Client: The target is PTS galactitol transporter subunit IIB: MKKVLIICGTGVATSTVVAAKVRDHLAEKGIGATVAQGKVMDLVGGDVDADLIVATTDVPASVTVPVIRALPLLTGMGQDEVLDEISRALS

The starting nanobody, numbered sequentially along its chain, is: EVQLVESGGGLVQTGDSLRLSCAASGSSIRILQSAWFRQAPGKQRELVARVYIDGSTEYADFAKVRFTISRDTAKQTVYLQMSSLRPEDTAVYYCAVSSLRRTYWGQGTQVTVSS

Here is the predicted structure of the unmutated complex.
């Protein structure tokens, strides 16, 4: 089971909105993945337990887990393209 | 199995330019992002530059003006163009290529900048 980690700034509401959009899109596409929410501090110190990070904020430079930069999921501008990129990465 | 082939390092003079290359071969994988890291003697490994799947880039402060990361997706190759090299850029440079489940690392290529 693939694991997606949602990273937003300090707002719990923003990460919940982003996580919901990702979950809905993946369900619509029939892609099995777990979507968890986290904080930037969870990425410090290595050992990130995720296959893909979807982030609306900068992540630590040391992170090597793939990151899709997903600010459009908050703004709405260009969000379909980002969602497609996420589903393609997980396929 | 994916193999990374790094090239372009060497000994150069202050002010010179170098272009590092890192080609992924061996099997067809979906590359989601690529990066260059470096490690100087006695220091921790640090990000130089990263290119994300959408083509956007991130640079360390020391690299923003002098270095450019680029990629050729058809060749599965990532490049680091380094200009105006300084002795403090001396380090082993590592290519990192990430797929969904795995980050692949090159063996490193030495860049040495003499005064």
């Amino acid at each position: 089971m693939k694991k997606v980690l949602i990273i937003c700034g300090t707002g719990v509401a923003t990460s919940t909105v982003v996580a919901a959009k990702v979950r809905d899109h993946l369900a619509e596409k029939g892609i099995g993945a777990t979507v968890a929410q986290g904080k930037v501090m969870d990425l410090v110190g290595g050992d990130v337990d995720a296959d893909l990070i979807v982030a609306t904020t900068d992540v630590p430079a040391s992170v090597t887990v793939p990151v899709i930069r997903a600010l459009p999921l908050l703004t709405g501008m260009g969000q379909d393209e980002v969602l497609d990129e996420i589903s393609r990465a997980l396929s | 199995e994916v193999q990374l082939v790094e090239s372009g390092g060497g000994l150069v003079q202050t002010g010179d330019s170098l272009r590092l290359s890192c080609a992924a071969s061996g099997s067809s994988i979906r590359i989601l992002q690529s990066a260059w890291f470096r490690q100087a003697p006695g220091k921790q490994r640090e990000l130089v530059a990263r290119v994300y799947i959408d083509g956007s880039t991130e640079y360390a402060d020391f690299a923003k003006v002098r270095f450019t990361i680029s990629r050729d997706t058809a060749k599965q190759t990532v490049y680091l163009q380094m200009s105006s090299l300084r002795p403090e850029d001396t380090a082993v440079y590592y290519c990192a290529v990430s797929s969904l489940r795995r980050t692949y690392w090159g063996q490193g290529t030495q860049v040495t900048v003499s005064s």

Consultant: All structures and binding effects here are predictions from modelled interfaces, not measurements.

Client: In the binder, Ile53 in CDR2 grazes target Ile68 and Glu85, and Leu100 in CDR3 rests against target Lys2, Asp51 and Leu90. Is I53V/L100W predicted to bind worse than the starting design?

Consultant: Yes, it is predicted to be far worse. No reliable pose emerges, so the contacts cannot explain why.

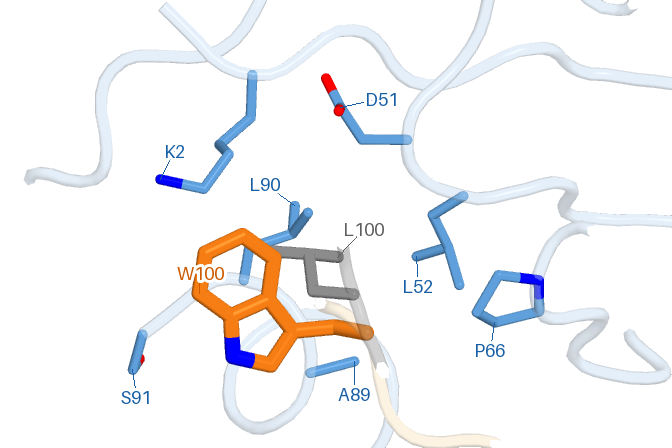
L100W near target Lys2, Asp51 and Leu90, with the old side chain gray, the new one orange and target residues blue. Each close-up shows one of several predicted models, with close polar atoms joined by dashes; the discussion ignores those that don't recur across predictions.

Client: Does I31R/Y52L/L100W help or harm? Ile31 in CDR1 has no steady contact, Tyr52 in CDR2 lies against target Val67 and Arg69, and Leu100 sits as before.

Consultant: It harms predicted binding greatly, and the complex is uncertain. Both mutants contain Trp100, but neither tests it alone.

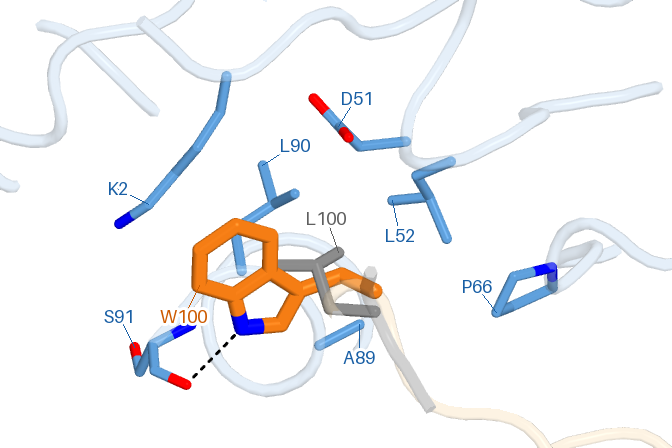
L100W beside target Lys2, Asp51, Ala89 and Leu90.

Client: Is Y52L/S56T/T103Q expected to bind worse? Besides Tyr52, it replaces Ser56, which hydrogen-bonds to target Arg69, and Thr103 in CDR3, which touches target Thr64 and bonds to its backbone.

Consultant: Yes, far worse in the prediction, with no dependable pose to interpret. We keep the starting design.

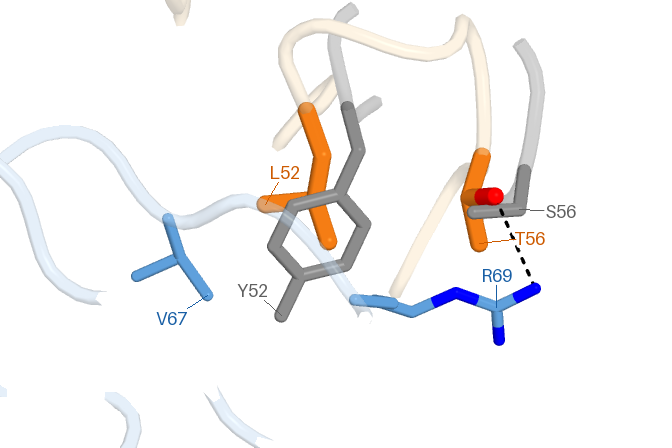
Y52L and S56T with target Val67 and Arg69.

Client: Compare Y52L/I53V with the start. It replaces the ring against target Val67 and Arg69 and the isoleucine grazing Ile68 and Glu85. Which is predicted to bind more tightly?

Consultant: The mutant is, and it becomes the best design so far. Leu52 still touches target Arg69, while Val53 nestles against target Pro66, Val67 and Ile68. The smaller side chains may let CDR2 settle closer to that strand, though neither is tested alone. Binder Gln33, Arg50 and Asp54 gain hydrogen bonds to target Val65, Val59 and Glu85, respectively, while bonds to the backbone of target Ala61 and Thr64 are lost.

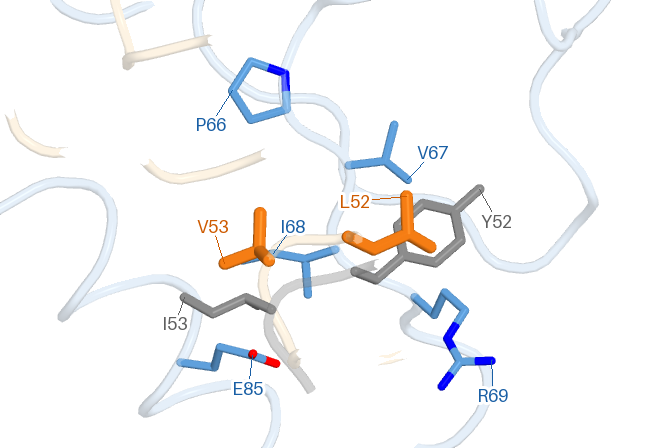
I53V and Y52L alongside target Pro66, Val67, Ile68 and Arg69.

Client: Building on that, I'm planning D54E/S56Y/R101E. Asp54 forms a salt bridge with target Arg69 and a backbone hydrogen bond to the like-charged Glu85. Ser56 bonds to Arg69, and Arg101 pairs with target Asp51. What happens to predicted binding?

Consultant: Predicted binding falls sharply, and the pose is unresolved. Glu101 would face a negative charge, so repulsion may contribute.

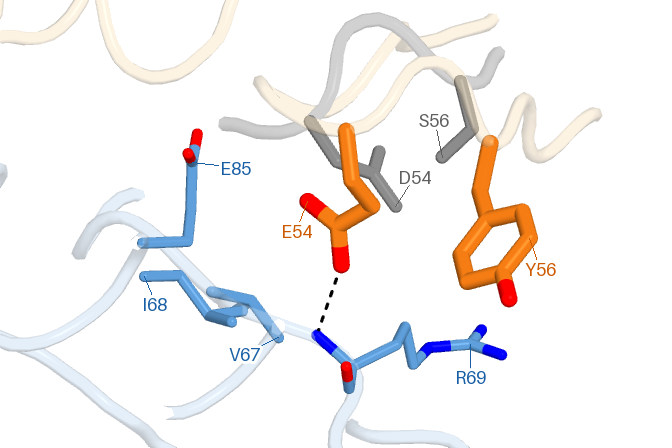
D54E and S56Y near target Arg69 and Glu85.

Client: Leu52 leans on target Arg69, and Val53 on target Pro66, Val67 and Ile68. Is L52E/V53M predicted to bind worse than the best design so far?

Consultant: Yes, far worse by prediction, without a credible pose. Methionine may be too long for the space valine fills, but Glu52 could equally be responsible.

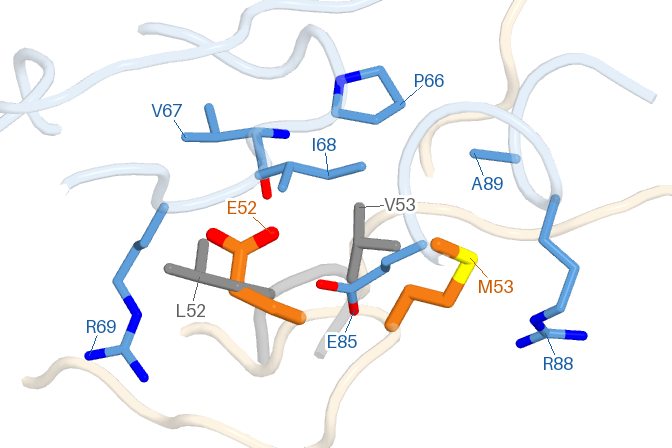
V53M and L52E overlaid on the earlier pose, near target Pro66, Val67, Ile68 and Arg69.

Client: Does Q33R/L52E help or harm? Gln33 in CDR1 touches target Pro66 and bonds to the backbone of Val65 and Val67, while Leu52 meets target Arg69.

Consultant: The predicted harm is large, and no clear complex forms. Both substitutions put charge beside a largely nonpolar strand, which may cost more than pairing with Arg69 could repay.

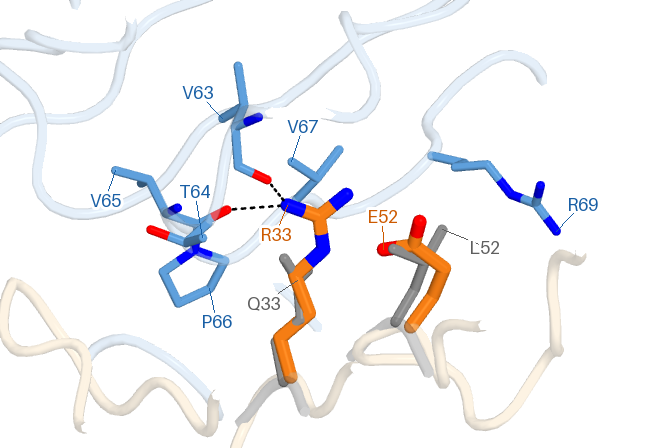
Q33R and L52E with target Val65, Pro66, Val67 and Arg69.

Client: Is R30E/D54F expected to bind worse? Arg30 bonds to the backbone of target Arg88, and Asp54 engages target Arg69 and Glu85.

Consultant: Yes, it is expected to be much worse. The pose is uncertain, but glutamate cannot donate arginine's hydrogen bond, and phenylalanine cannot form a salt bridge.

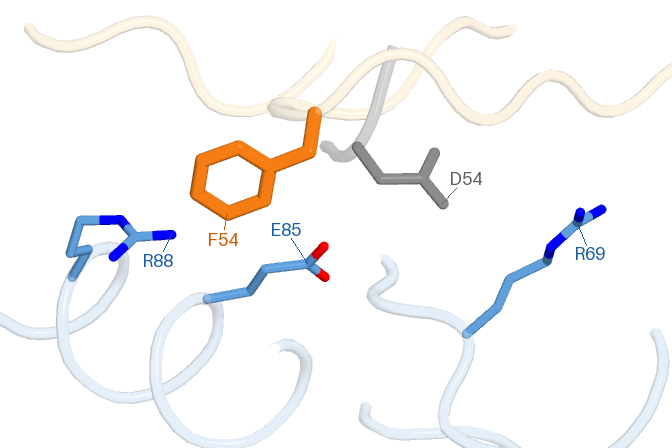
D54F among target Arg69, Glu85 and Arg88.

Client: Binder Leu32 covers target Pro66, and Leu52 touches target Arg69. Which is predicted to bind more tightly, L32I/L52F or the best design so far?

Consultant: The best design so far, by a wide predicted margin. The mutant has no convincing pose. Both positions stay hydrophobic, which suggests that shape matters.

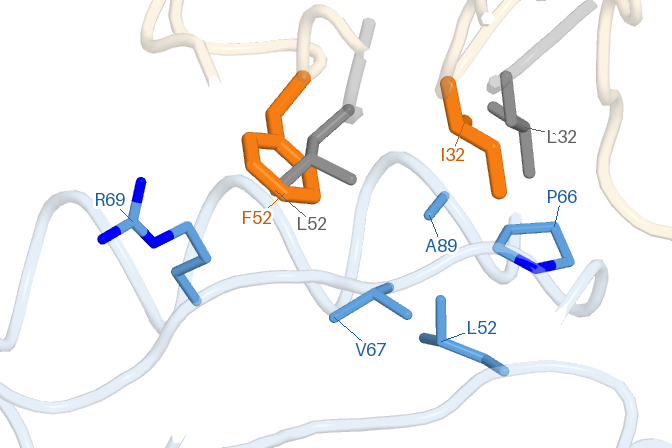
L32I and L52F near target Pro66, Arg69 and Ala89.

Client: I'm planning S56N/T103I. Ser56 hydrogen-bonds to target Arg69, and Thr103 both touches and bonds to target Thr64. What happens?

Consultant: Predicted binding decreases greatly. Asn56 keeps the bond to Arg69 and packs against it. Ile103 still touches Thr64 but its side chain cannot hydrogen-bond, which may explain part of the drop. Binder Asp54 also loses its backbone bond to target Glu85.

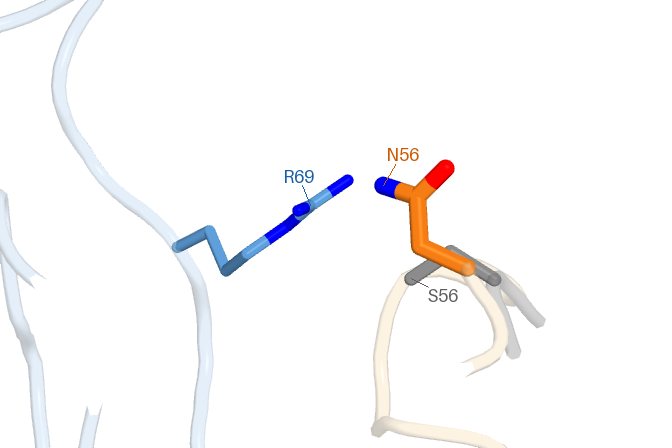
S56N beside target Arg69.

Client: Gln33 bonds to the target backbone at Val65 and Val67, Leu100 touches target Lys2, Asp51 and Leu90, and Thr103 bonds to target Thr64. Is Q33M/L100W/T103Q predicted to bind worse?

Consultant: No, it is predicted to bind better, and becomes the best design so far. Met33 trades hydrogen bonds for packing on target Thr64, Pro66 and Val67. Trp100 keeps Lys2 and Asp51, leaves Leu90 and bonds to the backbone of target Ala89, which leucine's side chain cannot do. Gln103 retains a bond to Thr64.

Binder Arg101 also gains a salt bridge to target Asp49, while binder Phe37 loses touch with Thr64. Better packing and the new polar contacts plausibly share the credit. Trp100 and Gln103 appeared in poorer mutants too, so their surroundings seem to matter.

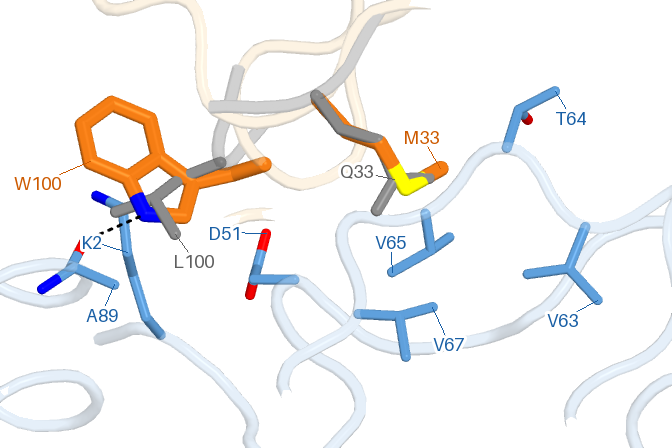
L100W and Q33M with target Lys2, Asp51, Thr64, Val67 and Ala89.

Client: On that design, does M33L/S98Y/Q103N help or harm? Met33 spans target Thr64, Pro66 and Val67, Ser98 touches Pro66 and bonds to Thr64's backbone, and Gln103 also bonds to Thr64.

Consultant: It harms predicted binding severely, leaving no trustworthy pose. Tyrosine may crowd the strand, and the shorter leucine and asparagine may not reach it as well.

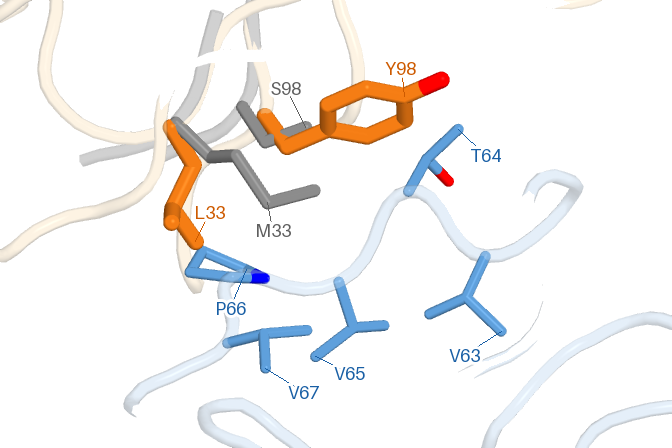
M33L and S98Y overlaid on the earlier pose, near target Thr64, Pro66 and Val67.

Client: Is S56T/E58D/R102D expected to bind worse? Ser56 now only brushes target Arg69, Glu58 forms a salt bridge with it, and Arg102 has no lasting contact.

Consultant: Yes, the prediction is far worse. With the pose undetermined, the contacts offer no explanation.

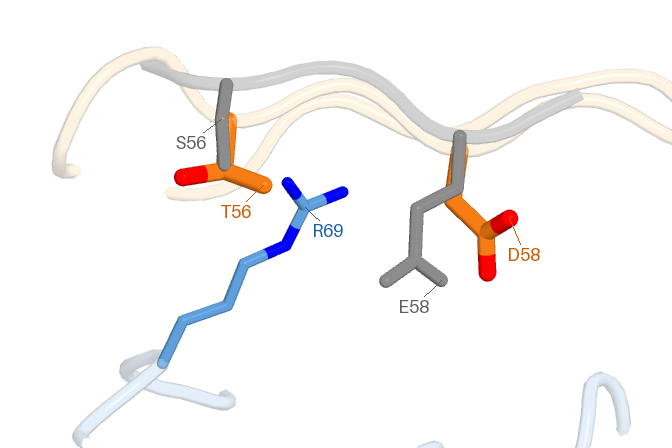
S56T and E58D overlaid on the earlier pose, beside target Arg69.

Client: Neither Ile31 nor Ser34 in CDR1 steadily touches the target. Which is expected to bind more tightly, I31R/S34T or the best design so far?

Consultant: The best design so far is predicted to be much tighter. The mutant cannot be placed reliably, perhaps because these residues help shape the loop.

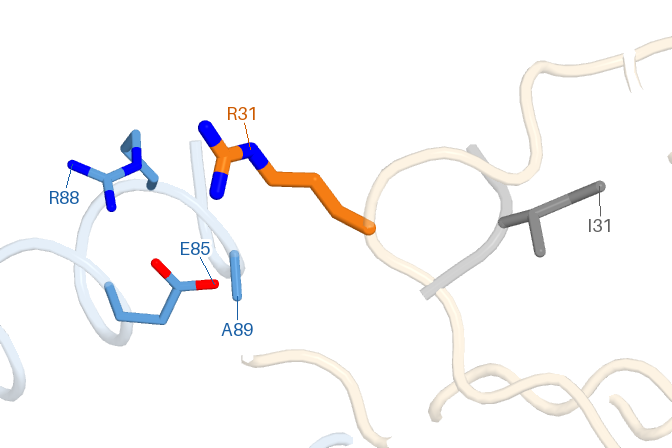
I31R overlaid on the earlier pose, near target Glu85, Arg88 and Ala89.

Client: I'm planning L32I/L52S. Leu32 sits against target Pro66 and Ala89, and Leu52 against target Arg69. What happens?

Consultant: Predicted binding drops steeply, with no settled pose. Serine offers little packing surface, and isoleucine's branching may fit poorly at 32, as in L32I/L52F.

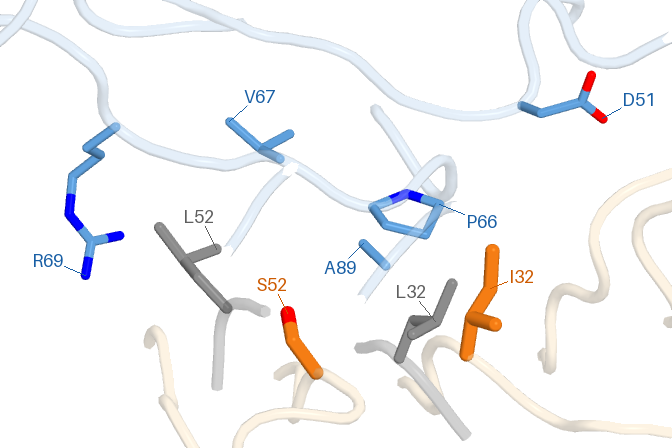
L32I and L52S with target Pro66, Arg69 and Ala89.

Client: Val53 contacts target Pro66, Val67, Ile68 and Glu85, with a backbone-to-backbone bond to Val67. Glu58 pairs with target Arg69, and Trp100 touches target Lys2 and Asp51 and bonds to Ala89. Is V53I/E58D/W100L predicted to bind worse?

Consultant: Yes, far worse, as modelled. Asp58 keeps the salt bridge, but Ile53 merely skims Ile68 and Glu85, and Leu100 swaps the Ala89 bond for contact with target Leu90. Binder Met33 also loses Val67. The two reversions are the likelier causes, though neither is isolated.

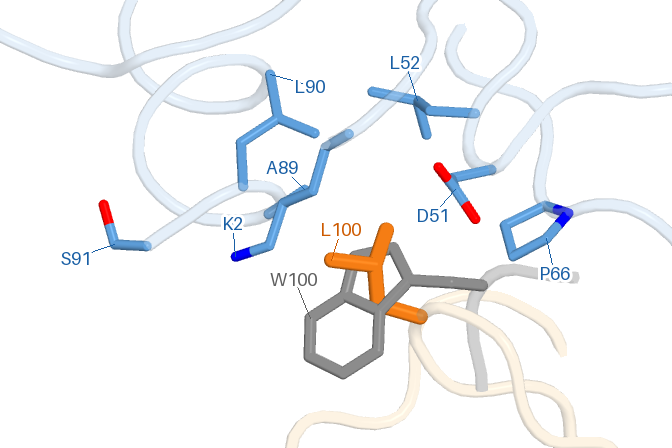
W100L near target Lys2, Asp51, Ala89 and Leu90.

Client: Does I31R/S56T/R102D help or harm? Ile31 and Arg102 lack steady contacts, and Ser56 just grazes target Arg69.

Consultant: It does great harm to predicted binding, and the pose is unclear. So little direct contact is at stake that the cause remains unexplained.

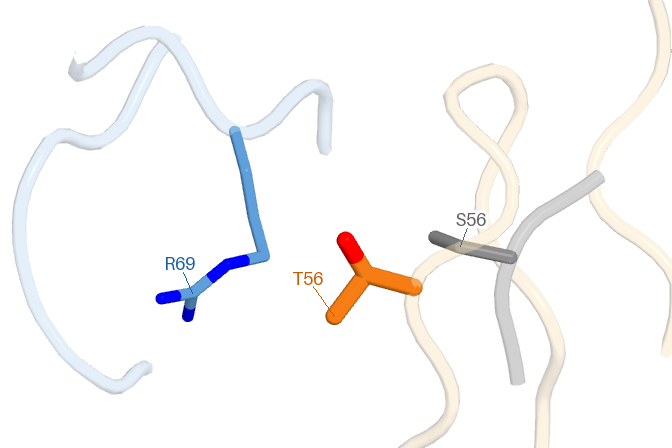
S56T next to target Arg69.

Client: Leu52 packs against target Arg69, and Glu58 pairs with its charge. Is L52V/E58T expected to bind worse?

Consultant: Yes, it is expected to be far worse, with no firm pose. Shortening one partner of Arg69 and removing the other's charge probably loosens the hold there.

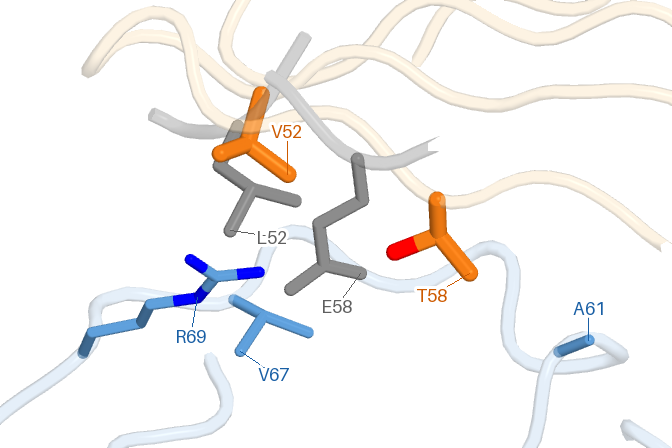
L52V and E58T near target Ala61, Val67 and Arg69.

Client: Which design comes out best, and what does this target want?

Consultant: The best carries Q33M/Y52L/I53V/L100W/T103Q. It has a confidently modelled interface and is predicted to bind far better than the start: EVQLVESGGGLVQTGDSLRLSCAASGSSIRILMSAWFRQAPGKQRELVARVLVDGSTEYADFAKVRFTISRDTAKQTVYLQMSSLRPEDTAVYYCAVSSWRRQYWGQGTQVTVSS

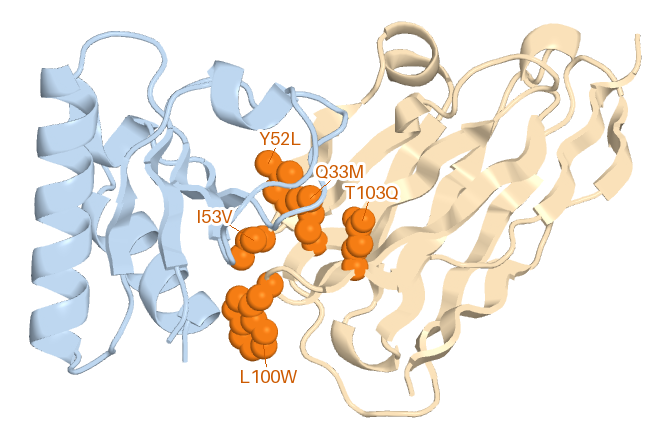
The final complex, with the target pale blue, the binder pale orange and side chains that differ from the start as orange spheres.

Consultant: The predictions favor close nonpolar packing along target Thr64 to Ile68, supplied by binder Leu32, Met33 and a compact Val53. At target Arg69, they favor leucine at binder position 52 and an acid at 58.

Around that core, they favor hydrogen-bond donors: binder Ser98 and Gln103 for target Thr64, Arg50 for the backbone of target Val59, Pro60 and Val63, and Arg30 and Trp100 for the backbone at the target's C-terminal end. Binder Arg101 supplies positive charge for target Asp49 and Asp51.

They disfavor mutants with charge at binder positions 33 or 52, extra bulk at 53 or 98, reversed charge at 30 or 101, or a nonpolar residue at 103. Even changes to residues with little contact call for caution. Since every substitution comes with others, these preferences are inferences from combinations.